# Mutating an antibody Fv against the RNA-binding protein KhpA

The target was KhpA, an RNA-binding protein from an unclassified Candidatus Dependentiae bacterium.

Target sequence, possibly a single domain of the protein: MIKDLVEYTIKKIVEEPEKVSVIETQEGKRIVLEVRVASVDVGKVIGKEGRTIKALRNMVSALSEKDSEFLLDVVEAK

Starting Fv: VH: EVHLLESGGNLVQPGGSLRLSCAASGFTLSSYGMSWVRQAPGKGLEWVSGVDSSGSYTDYADAVKGRFTITRDNSKNTLYLQMNSLRAEDTAIYYCAKSSGRTPFHGFDSWGQGTLVTVSS VL: DIQMTQSPSSLSASVGDRVTITCQASQDINKDLAWYQQKPGKAPELRIYDASRLQTGVPSRFSGSGSGTDFTFTISSLQPEDIATYYCQQNDLLPLTFGPGTKVDIK

Computed backbone of the complex, before any changes:
Amino acid sequence: MIKDLVEYTIKKIVEEPEKVSVIETQEGKRIVLEVRVASVDVGKVIGKEGRTIKALRNMVSALSEKDSEFLLDVVEAK
Amino acid sequence: EVHLLESGGNLVQPGGSLRLSCAASGFTLSSYGMSWVRQAPGKGLEWVSGVDSSGSYTDYADAVKGRFTITRDNSKNTLYLQMNSLRAEDTAIYYCAKSSGRTPFHGFDSWGQGTLVTVSS
Amino acid sequence: DIQMTQSPSSLSASVGDRVTITCQASQDINKDLAWYQQKPGKAPELRIYDASRLQTGVPSRFSGSGSGTDFTFTISSLQPEDIATYYCQQNDLLPLTFGPGTKVDIK
């Protein structure tokens, strides 16, 4: 599943992998993947100028079926 | 209802400082990405700075790096822009803008009416 | 930085006309593009996000299309209240950047 791949990838790049979770919700035809990470890791997921989160969005896009739309967002885990 | 209100714009001399405020109501400021966008008189829109919902990721346009600082006070639900070493080219209306998501990488779905900063000798 | 261009820089059209504005990005931005309407003396307002999605409360005569580097904004039947300057904006990479704007007037 795309969700599981995103979670696996995020766990490899963060300081606190045990706090990583990915929440999937449906918004019409769009699937929202909300990546939850420790506060110290938000900037690592986004990356300089947003380059890391762009790479993650490109990976999700490449794996998506033509009719699927995914939105990737990142937030501090509570 | 989502509402954003900027304040703190003023006439200042080159080299001066100002702090802009953006009071948010109808939503929790720390739940969304936020940005400052400016518009010089008769010109287009220019992104100045943004912050993500956590507050730990900030960035700035090159023209303002090292001079401007974006901060927020969650207890007052207010976003700030500290502007130092002001130059004539910083003259603009400054808008506070709310991202529709957790980072600045989404459309700006709510804007304040802006506050005018004039930098003139 | 991702440079955004718009065409035309200005236009005049009659009420009821179909209006088309184009926007180009200097590199692939997927669908990370928004369109804003700014009426004189007012703040910008979001009309289209994610290249083609209509913001809540926006009339259906507004639409957007495109992906990658080439994007189109369309008003299917121009109304008097649509007099404004229209800006595209990429939200793919920082710094976020806007197109130079397209001024739309009525003949």
């Amino acid at each position: 599943m795309i969700k599981d791949l995103v979670e696996y990838t995020i766990k490899k790049i963060v300081e606190e992998p045990e706090k990583v979770s990915v929440i999937e919700t449906q918004e019409g035809k769009r699937i929202v993947l909300e990546v939850r990470v420790a506060s110290v890791d938000v900037g690592k997921v986004i990356g300089k100028e947003g380059r890391t989160i762009k790479a993650l969005r490109n990976m999700v896009s490449a794996l998506s079926e033509k009719d699927s739309e995914f939105l990737l967002d990142v937030v501090e885990a509570k | 209802e989502v509402h954003l209100l900027e304040s703190g714009g003023n006439l200042v001399q080159p080299g001066g400082s100002l702090r802009l405020s953006c009071a948010a109501s109808g939503f929790t400021l720390s739940s969304y990405g936020m940005s400052w966008v400016r518009q010089a008189p008769g010109k287009g829109l220019e992104w100045v700075s943004g912050v993500d919902s956590s507050g730990s990721y900030t960035d700035y346009a090159d023209a303002v790096k090292g001079r401007f600082t974006i901060t927020r006070d969650n207890s007052k639900n207010t976003l700030y822009l500290q502007m130092n070493s002001l130059r004539a080219e910083d003259t603009a209306i400054y808008y506070c803008a709310k991202s529709s998501g957790r980072t600045p990488f989404h459309g700006f779905d709510s804007w304040g009416q802006g506050t005018l900063v004039t930098v003139s000798s | 930085d991702i440079q955004m261009t718009q065409s035309p820089s200005s236009l005049s059209a009659s009420v009821g006309d179909r209006v088309t504005i184009t926007c180009q990005a200097s590199q692939d931005i997927n669908k990370d593009l928004a369109w804003y309407q700014q009426k004189p003396g007012k703040a910008p307002e979001l009309r289209i996000y994610d290249a083609s999605r209509l913001q809540t409360g926006v009339p259906s005569r507004f639409s957007g299309s495109g992906s990658g580097t080439d994007f189109t904004f369309t008003i299917s039947s121009l109304q008097p209240e649509d007099i404004a300057t229209y800006y595209c904006q990429q939200n793919d990479l920082l710094p976020l950047t806007f197109g130079p704007g397209t001024k739309v007037d009525i003949k």

The site spanned helices bearing Ile46, Ile53 and the basic Arg51, Lys54 and Arg57, a loop containing Gly47, Glu49 and Gly50, and strands presenting Arg30, Glu34 and Leu71 through Glu76. Antibody residues are marked VH or VL and numbered sequentially along each chain, rather than by an antibody scheme.

All structures and binding effects here were computed, not measured, so experiments might disagree. Each mutant was made from and compared with the reference, the best design up to that point.

## VH Ser56Tyr

VH Ser56, in CDR-H2, only grazed target Ser39 and Val42. Replacing it with tyrosine left the score essentially unchanged, and the reference stayed. The ring lay against target Ser39 and Glu76, but this added contact brought no evident benefit.

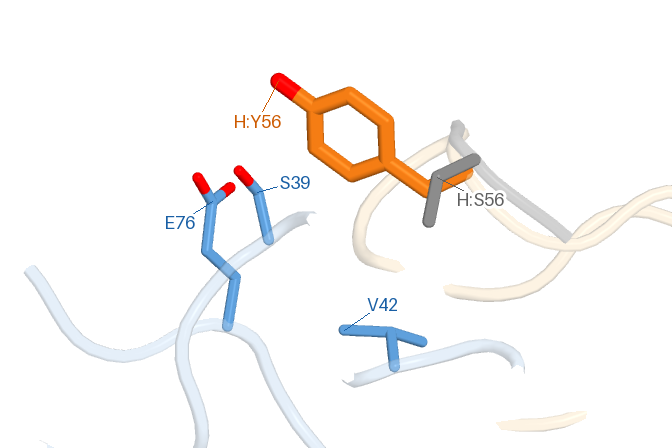
VH Ser56Tyr is shown with the old side chain in gray, the new one in orange, and target Ser39, Val42 and Glu76 in blue. Each close-up shows one of several predicted models, with close polar atoms joined by dashes; a bond that most other predictions lack is treated as absent in the text.

## VL Tyr49Asp

The framework residue VL Tyr49 brushed target Arg30. The aspartate mutant was superior by the score and became the reference. It made no stable contact with the target, and VL Arg53 lost its salt bridge to target Glu69, so contacts do not explain the gain. Possibly the negative charge eased the repulsion between VL Arg53 and target Arg30.

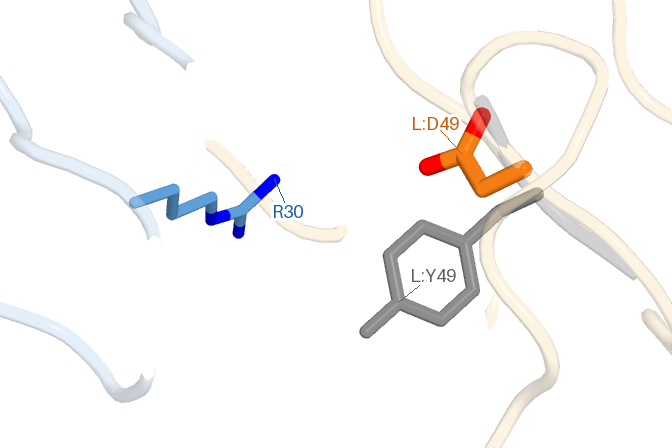
VL Tyr49Asp is shown beside target Arg30.

## VL Ile29Arg

VL Ile29, in CDR-L1, had only slight contact with target Lys54. With arginine there, the Fv was far less likely to bind, by the model, and the mutation was dropped. The complex could not be modelled reliably. This position often anchors the loop in the antibody's core, where a charge would fit badly.

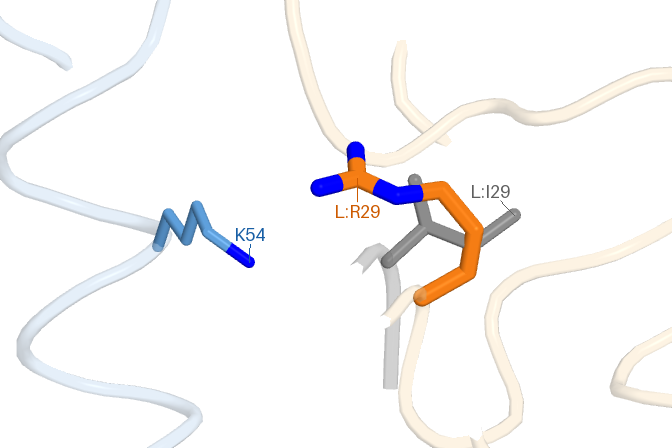
VL Ile29Arg is shown with target Lys54.

## VH Arg102Tyr

In CDR-H3, VH Arg102 formed a salt bridge with target Glu34, rested on Asp73 and Val75, and hydrogen-bonded to Asp73 through its own backbone. Tyrosine was expected to help and was carried forward.

It kept the backbone bond, exchanged the salt bridge for a hydrogen bond, and extended its packing to target Glu34 and Val74. VH Thr103 also gained a hydrogen bond to target Asp73. A better fit along the strand may have contributed, and the salt bridge was apparently dispensable.

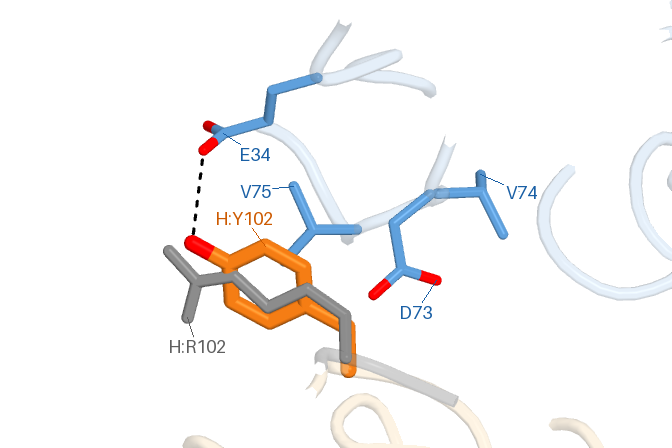
VH Arg102Tyr is shown with target Glu34, Asp73, Val74 and Val75.

## VL Leu94Tyr

VL Leu94, in CDR-L3, lay against target Glu49 and shared a backbone-to-backbone hydrogen bond with it. The tyrosine mutant proved inferior by the score and was set aside.

Both interactions survived, but VH contacts shifted. VH Asp52, Tyr57 and Phe105 gained contacts with target Ile46, Glu49 and Ile53, respectively, while VH Ser54 left target Glu76 and VH Ser56 lost a hydrogen bond to the target Ser39 backbone. Accommodating the hydroxyl-bearing ring may have displaced CDR-H2.

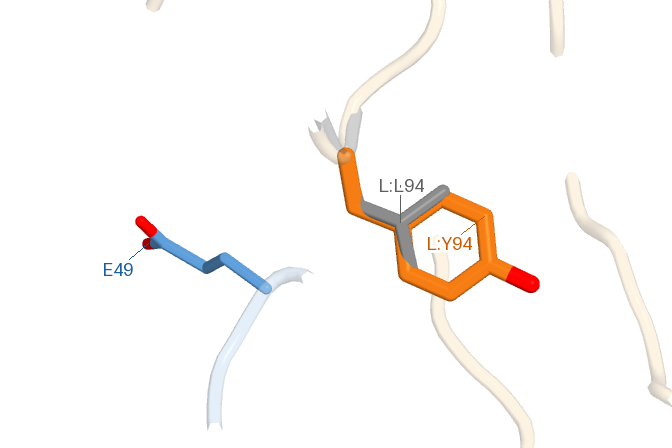
VL Leu94Tyr is shown next to target Glu49.

## VL Asp32Gln

VL Asp32, in CDR-L1, had no lasting contact with the target. Glutamine made binding more likely, by the model, and this mutant became the reference.

The longer, neutral side chain packed against target Arg57. VL Asp92 gained a backbone hydrogen bond to that arginine, VH Phe105 reached target Ile53, and VL Asn30 switched its hydrogen bond from target Asn58 to Ser61. Reach plausibly mattered more than charge, seating the Fv better along the helix.

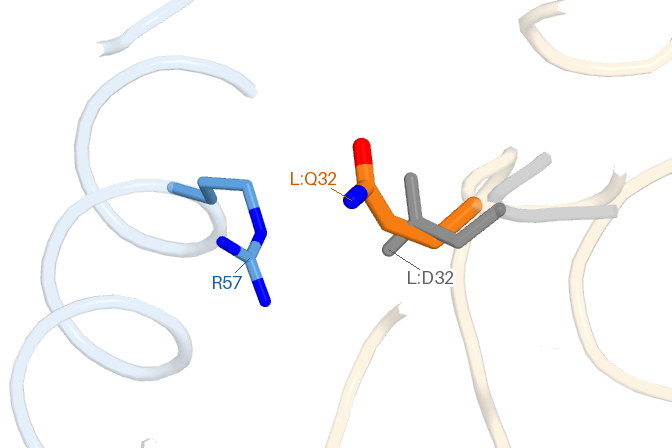
VL Asp32Gln is shown with target Arg57.

## VL Leu93Arg

VL Leu93, in CDR-L3, nestled against target Gly50, Arg51 and Lys54. Arginine was expected to hurt badly and was rejected. It retained only the packing on Lys54 and brought its positive charge close to Arg51, while VL Asn30 returned from target Ser61 to Asn58. Repulsion and lost nonpolar contact probably both contributed.

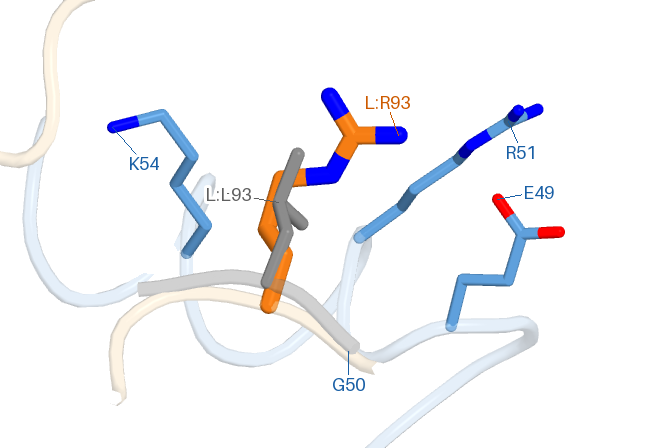
VL Leu93Arg is shown with target Glu49, Gly50, Arg51 and Lys54.

## VL Leu94Phe

Phenylalanine was next placed at VL Leu94, the partner of target Glu49. The mutant scored about level with the reference, which was retained. Packing and backbone bonding persisted, and VH Tyr57 gained a hydrogen bond to the target Glu49 backbone. Since a ring was tolerated, tyrosine's penalty may have come from its hydroxyl.

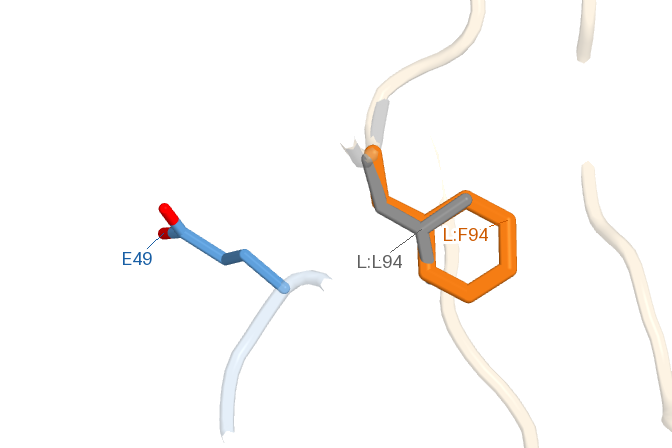
VL Leu94Phe is shown beside target Glu49.

## VL Leu94Pro

Proline then replaced the same leucine, with its packing and backbone bond to target Glu49. By the model, this mutant was less likely to bind, and it was discarded.

Packing remained but the bond disappeared, probably because proline has no amide hydrogen to donate. VH Ser54, Tyr57 and Tyr102 also lost interactions with target Glu76, Gly47 and Glu34, respectively. New hydrogen bonds from VH Thr103 and VL Asn30 evidently did not compensate.

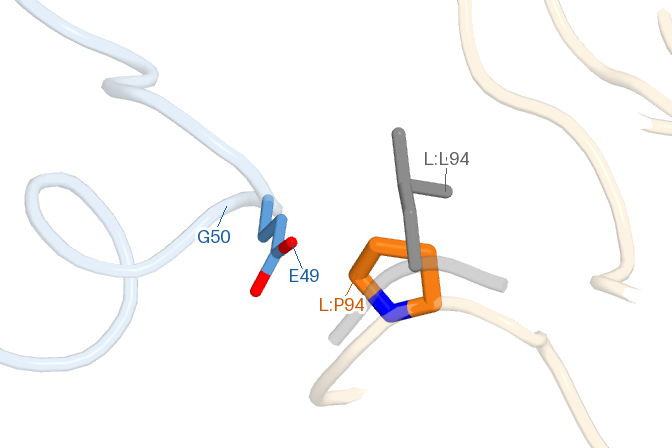
VL Leu94Pro is shown with target Glu49 and Gly50.

## VH Phe105Asn

VH Phe105, in CDR-H3, covered target Ile46, Gly50 and Ile53. The asparagine mutant was far inferior by the score, so phenylalanine stayed. Asparagine held no stable target contact and was presumably too small and polar for this hydrophobic patch.

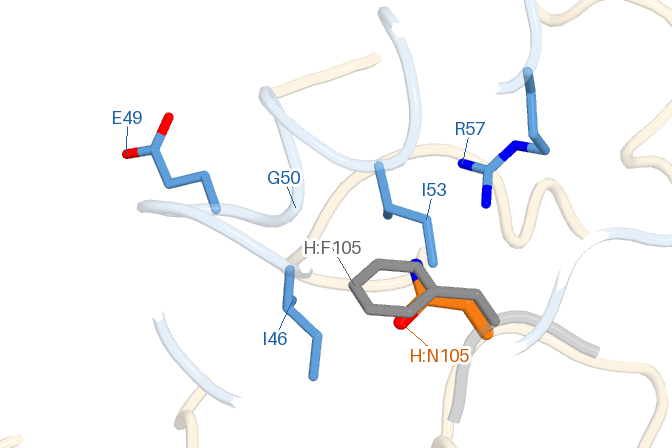
VH Phe105Asn is shown with target Ile46, Glu49, Gly50, Ile53 and Arg57.

## VL Ile29Leu

VL Ile29, at the fringe of target Lys54, was changed to leucine. The predicted effect was negligible, and the reference stood. Leucine made no persistent target contact. Together with the arginine result, this suggested a hydrophobic position that supported the loop.

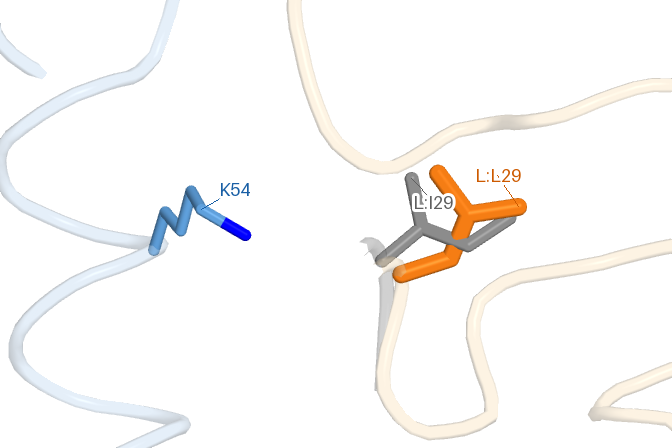
VL Ile29Leu is shown near target Lys54.

## VH Phe105Tyr

Tyrosine added a hydroxyl to the VH Phe105 ring that sat on target Ile46, Gly50 and Ile53. The change was expected to hurt and was not kept.

The new residue hydrogen-bonded to the target Gly50 backbone and still packed on Ile46 and Gly50, but no longer on Ile53. VH Tyr57 also lost its bond to target Gly47. The hydroxyl probably pulled the ring from its best seat.

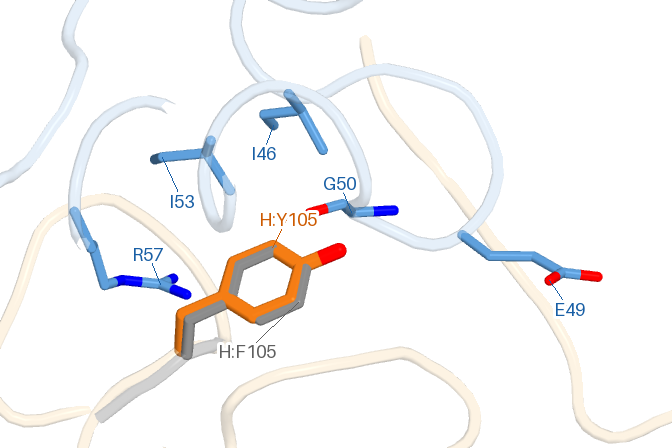
VH Phe105Tyr is shown with target Ile46, Glu49, Gly50, Ile53 and Arg57.

## VH Tyr57His

VH Tyr57, in CDR-H2, leaned on target Ile46 and hydrogen-bonded to the Gly47 backbone. Histidine was about as likely to bind, by the model, and was not adopted. It lost the hydrogen bond but packed on target Gly43 as well as Ile46, suggesting that a ring against the helix sufficed.

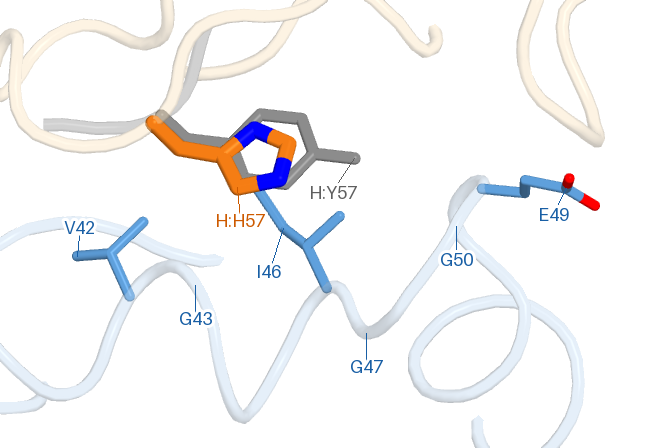
VH Tyr57His is shown with target Val42, Gly43, Ile46, Gly47, Glu49 and Gly50.

## VH Tyr102Lys

VH Tyr102 hydrogen-bonded to target Glu34 and Asp73 and lay along Asp73 through Val75. Lysine made no clear difference to the score, so tyrosine remained.

Lysine preserved the backbone bond to target Asp73 and the packing on Asp73 and Val75. The Glu34 and Val74 contacts went, as did the VH Thr103 bond. Those extras therefore seemed inessential, and the contacts leave unexplained why lysine matched tyrosine when arginine had not.

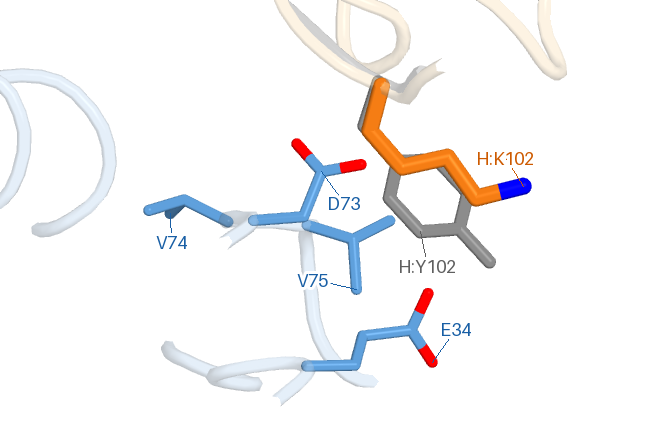
VH Tyr102Lys is shown with target Glu34, Asp73, Val74 and Val75.

## VH Asp52Ala

VH Asp52, in CDR-H2, scarcely reached target Val42. Alanine was expected neither to help nor to hurt, leaving the reference in place. It had no regular target contact, and VH Ser54 moved from target Glu76 to Val42. The carboxylate apparently contributed little.

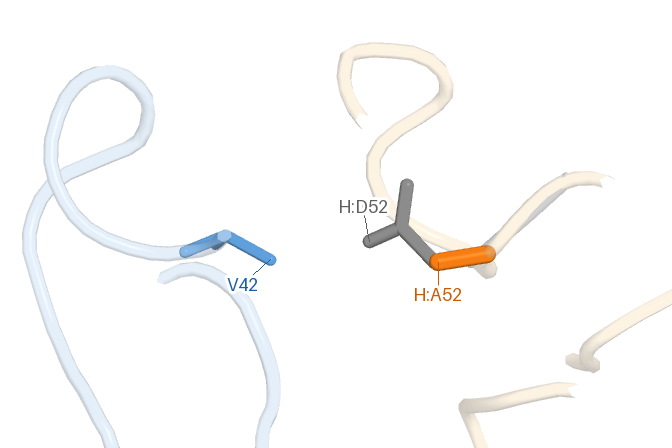
VH Asp52Ala is shown near target Val42.

## VH Ser56Gly

In this reference, VH Ser56 hydrogen-bonded to the target Ser39 backbone. The glycine mutant scored much the same and was not taken forward. It lost that contact without apparent cost, which, like the tyrosine result, pointed to a permissive position.

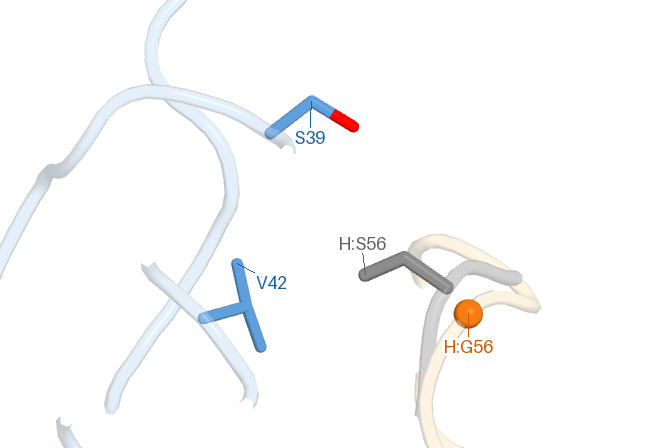
VH Ser56Gly is shown with target Ser39 and Val42.

## The resulting Fv

The best design combined VH Arg102Tyr with VL Asp32Gln/Tyr49Asp. It was far superior to the starting Fv by the score, and its interface was predicted with confidence.

Final Fv: VH: EVHLLESGGNLVQPGGSLRLSCAASGFTLSSYGMSWVRQAPGKGLEWVSGVDSSGSYTDYADAVKGRFTITRDNSKNTLYLQMNSLRAEDTAIYYCAKSSGYTPFHGFDSWGQGTLVTVSS VL: DIQMTQSPSSLSASVGDRVTITCQASQDINKQLAWYQQKPGKAPELRIDDASRLQTGVPSRFSGSGSGTDFTFTISSLQPEDIATYYCQQNDLLPLTFGPGTKVDIK

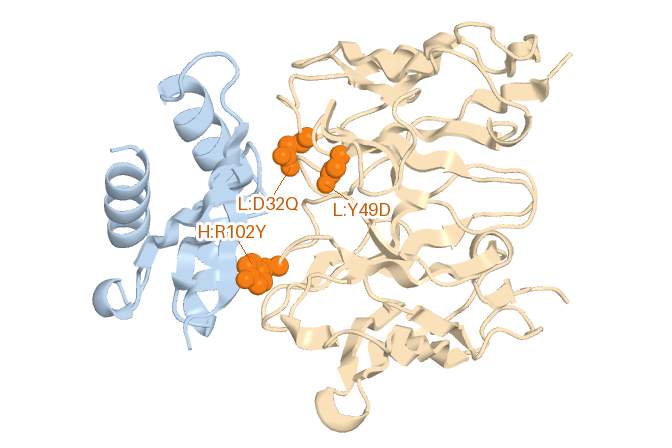
The whole final complex is shown with KhpA in pale blue, the Fv in pale orange, and the side chains that differ from the start as orange spheres.

## What KhpA wants from a binder

The predictions favor nonpolar side chains on the helical face: phenylalanine at VH 105 over target Ile46, Gly50 and Ile53, and leucine at VL 93 against Gly50, Arg51 and Lys54. VL 94 suits leucine or phenylalanine, with its backbone free to bond to target Glu49. Along the target strand, tyrosine or lysine at VH 102 packs on Asp73 and Val75, beside VH His106 on Leu71 and Asp73.

Near the target's basic residues, the model prefers glutamine at VL 32 and aspartate at VL 49. The untested VL Asp50 and Asp92 supply salt bridges, the former to target Arg30 and the latter to Lys54 and Arg57. VH 52 and 56 appear tolerant, and VH 57 accepts either tyrosine or histidine.

The predictions disfavor arginine at VL 29 or 93, polar groups at VH 105, and proline or tyrosine at VL 94. An added hydrogen bond is not expected to help when it costs good packing.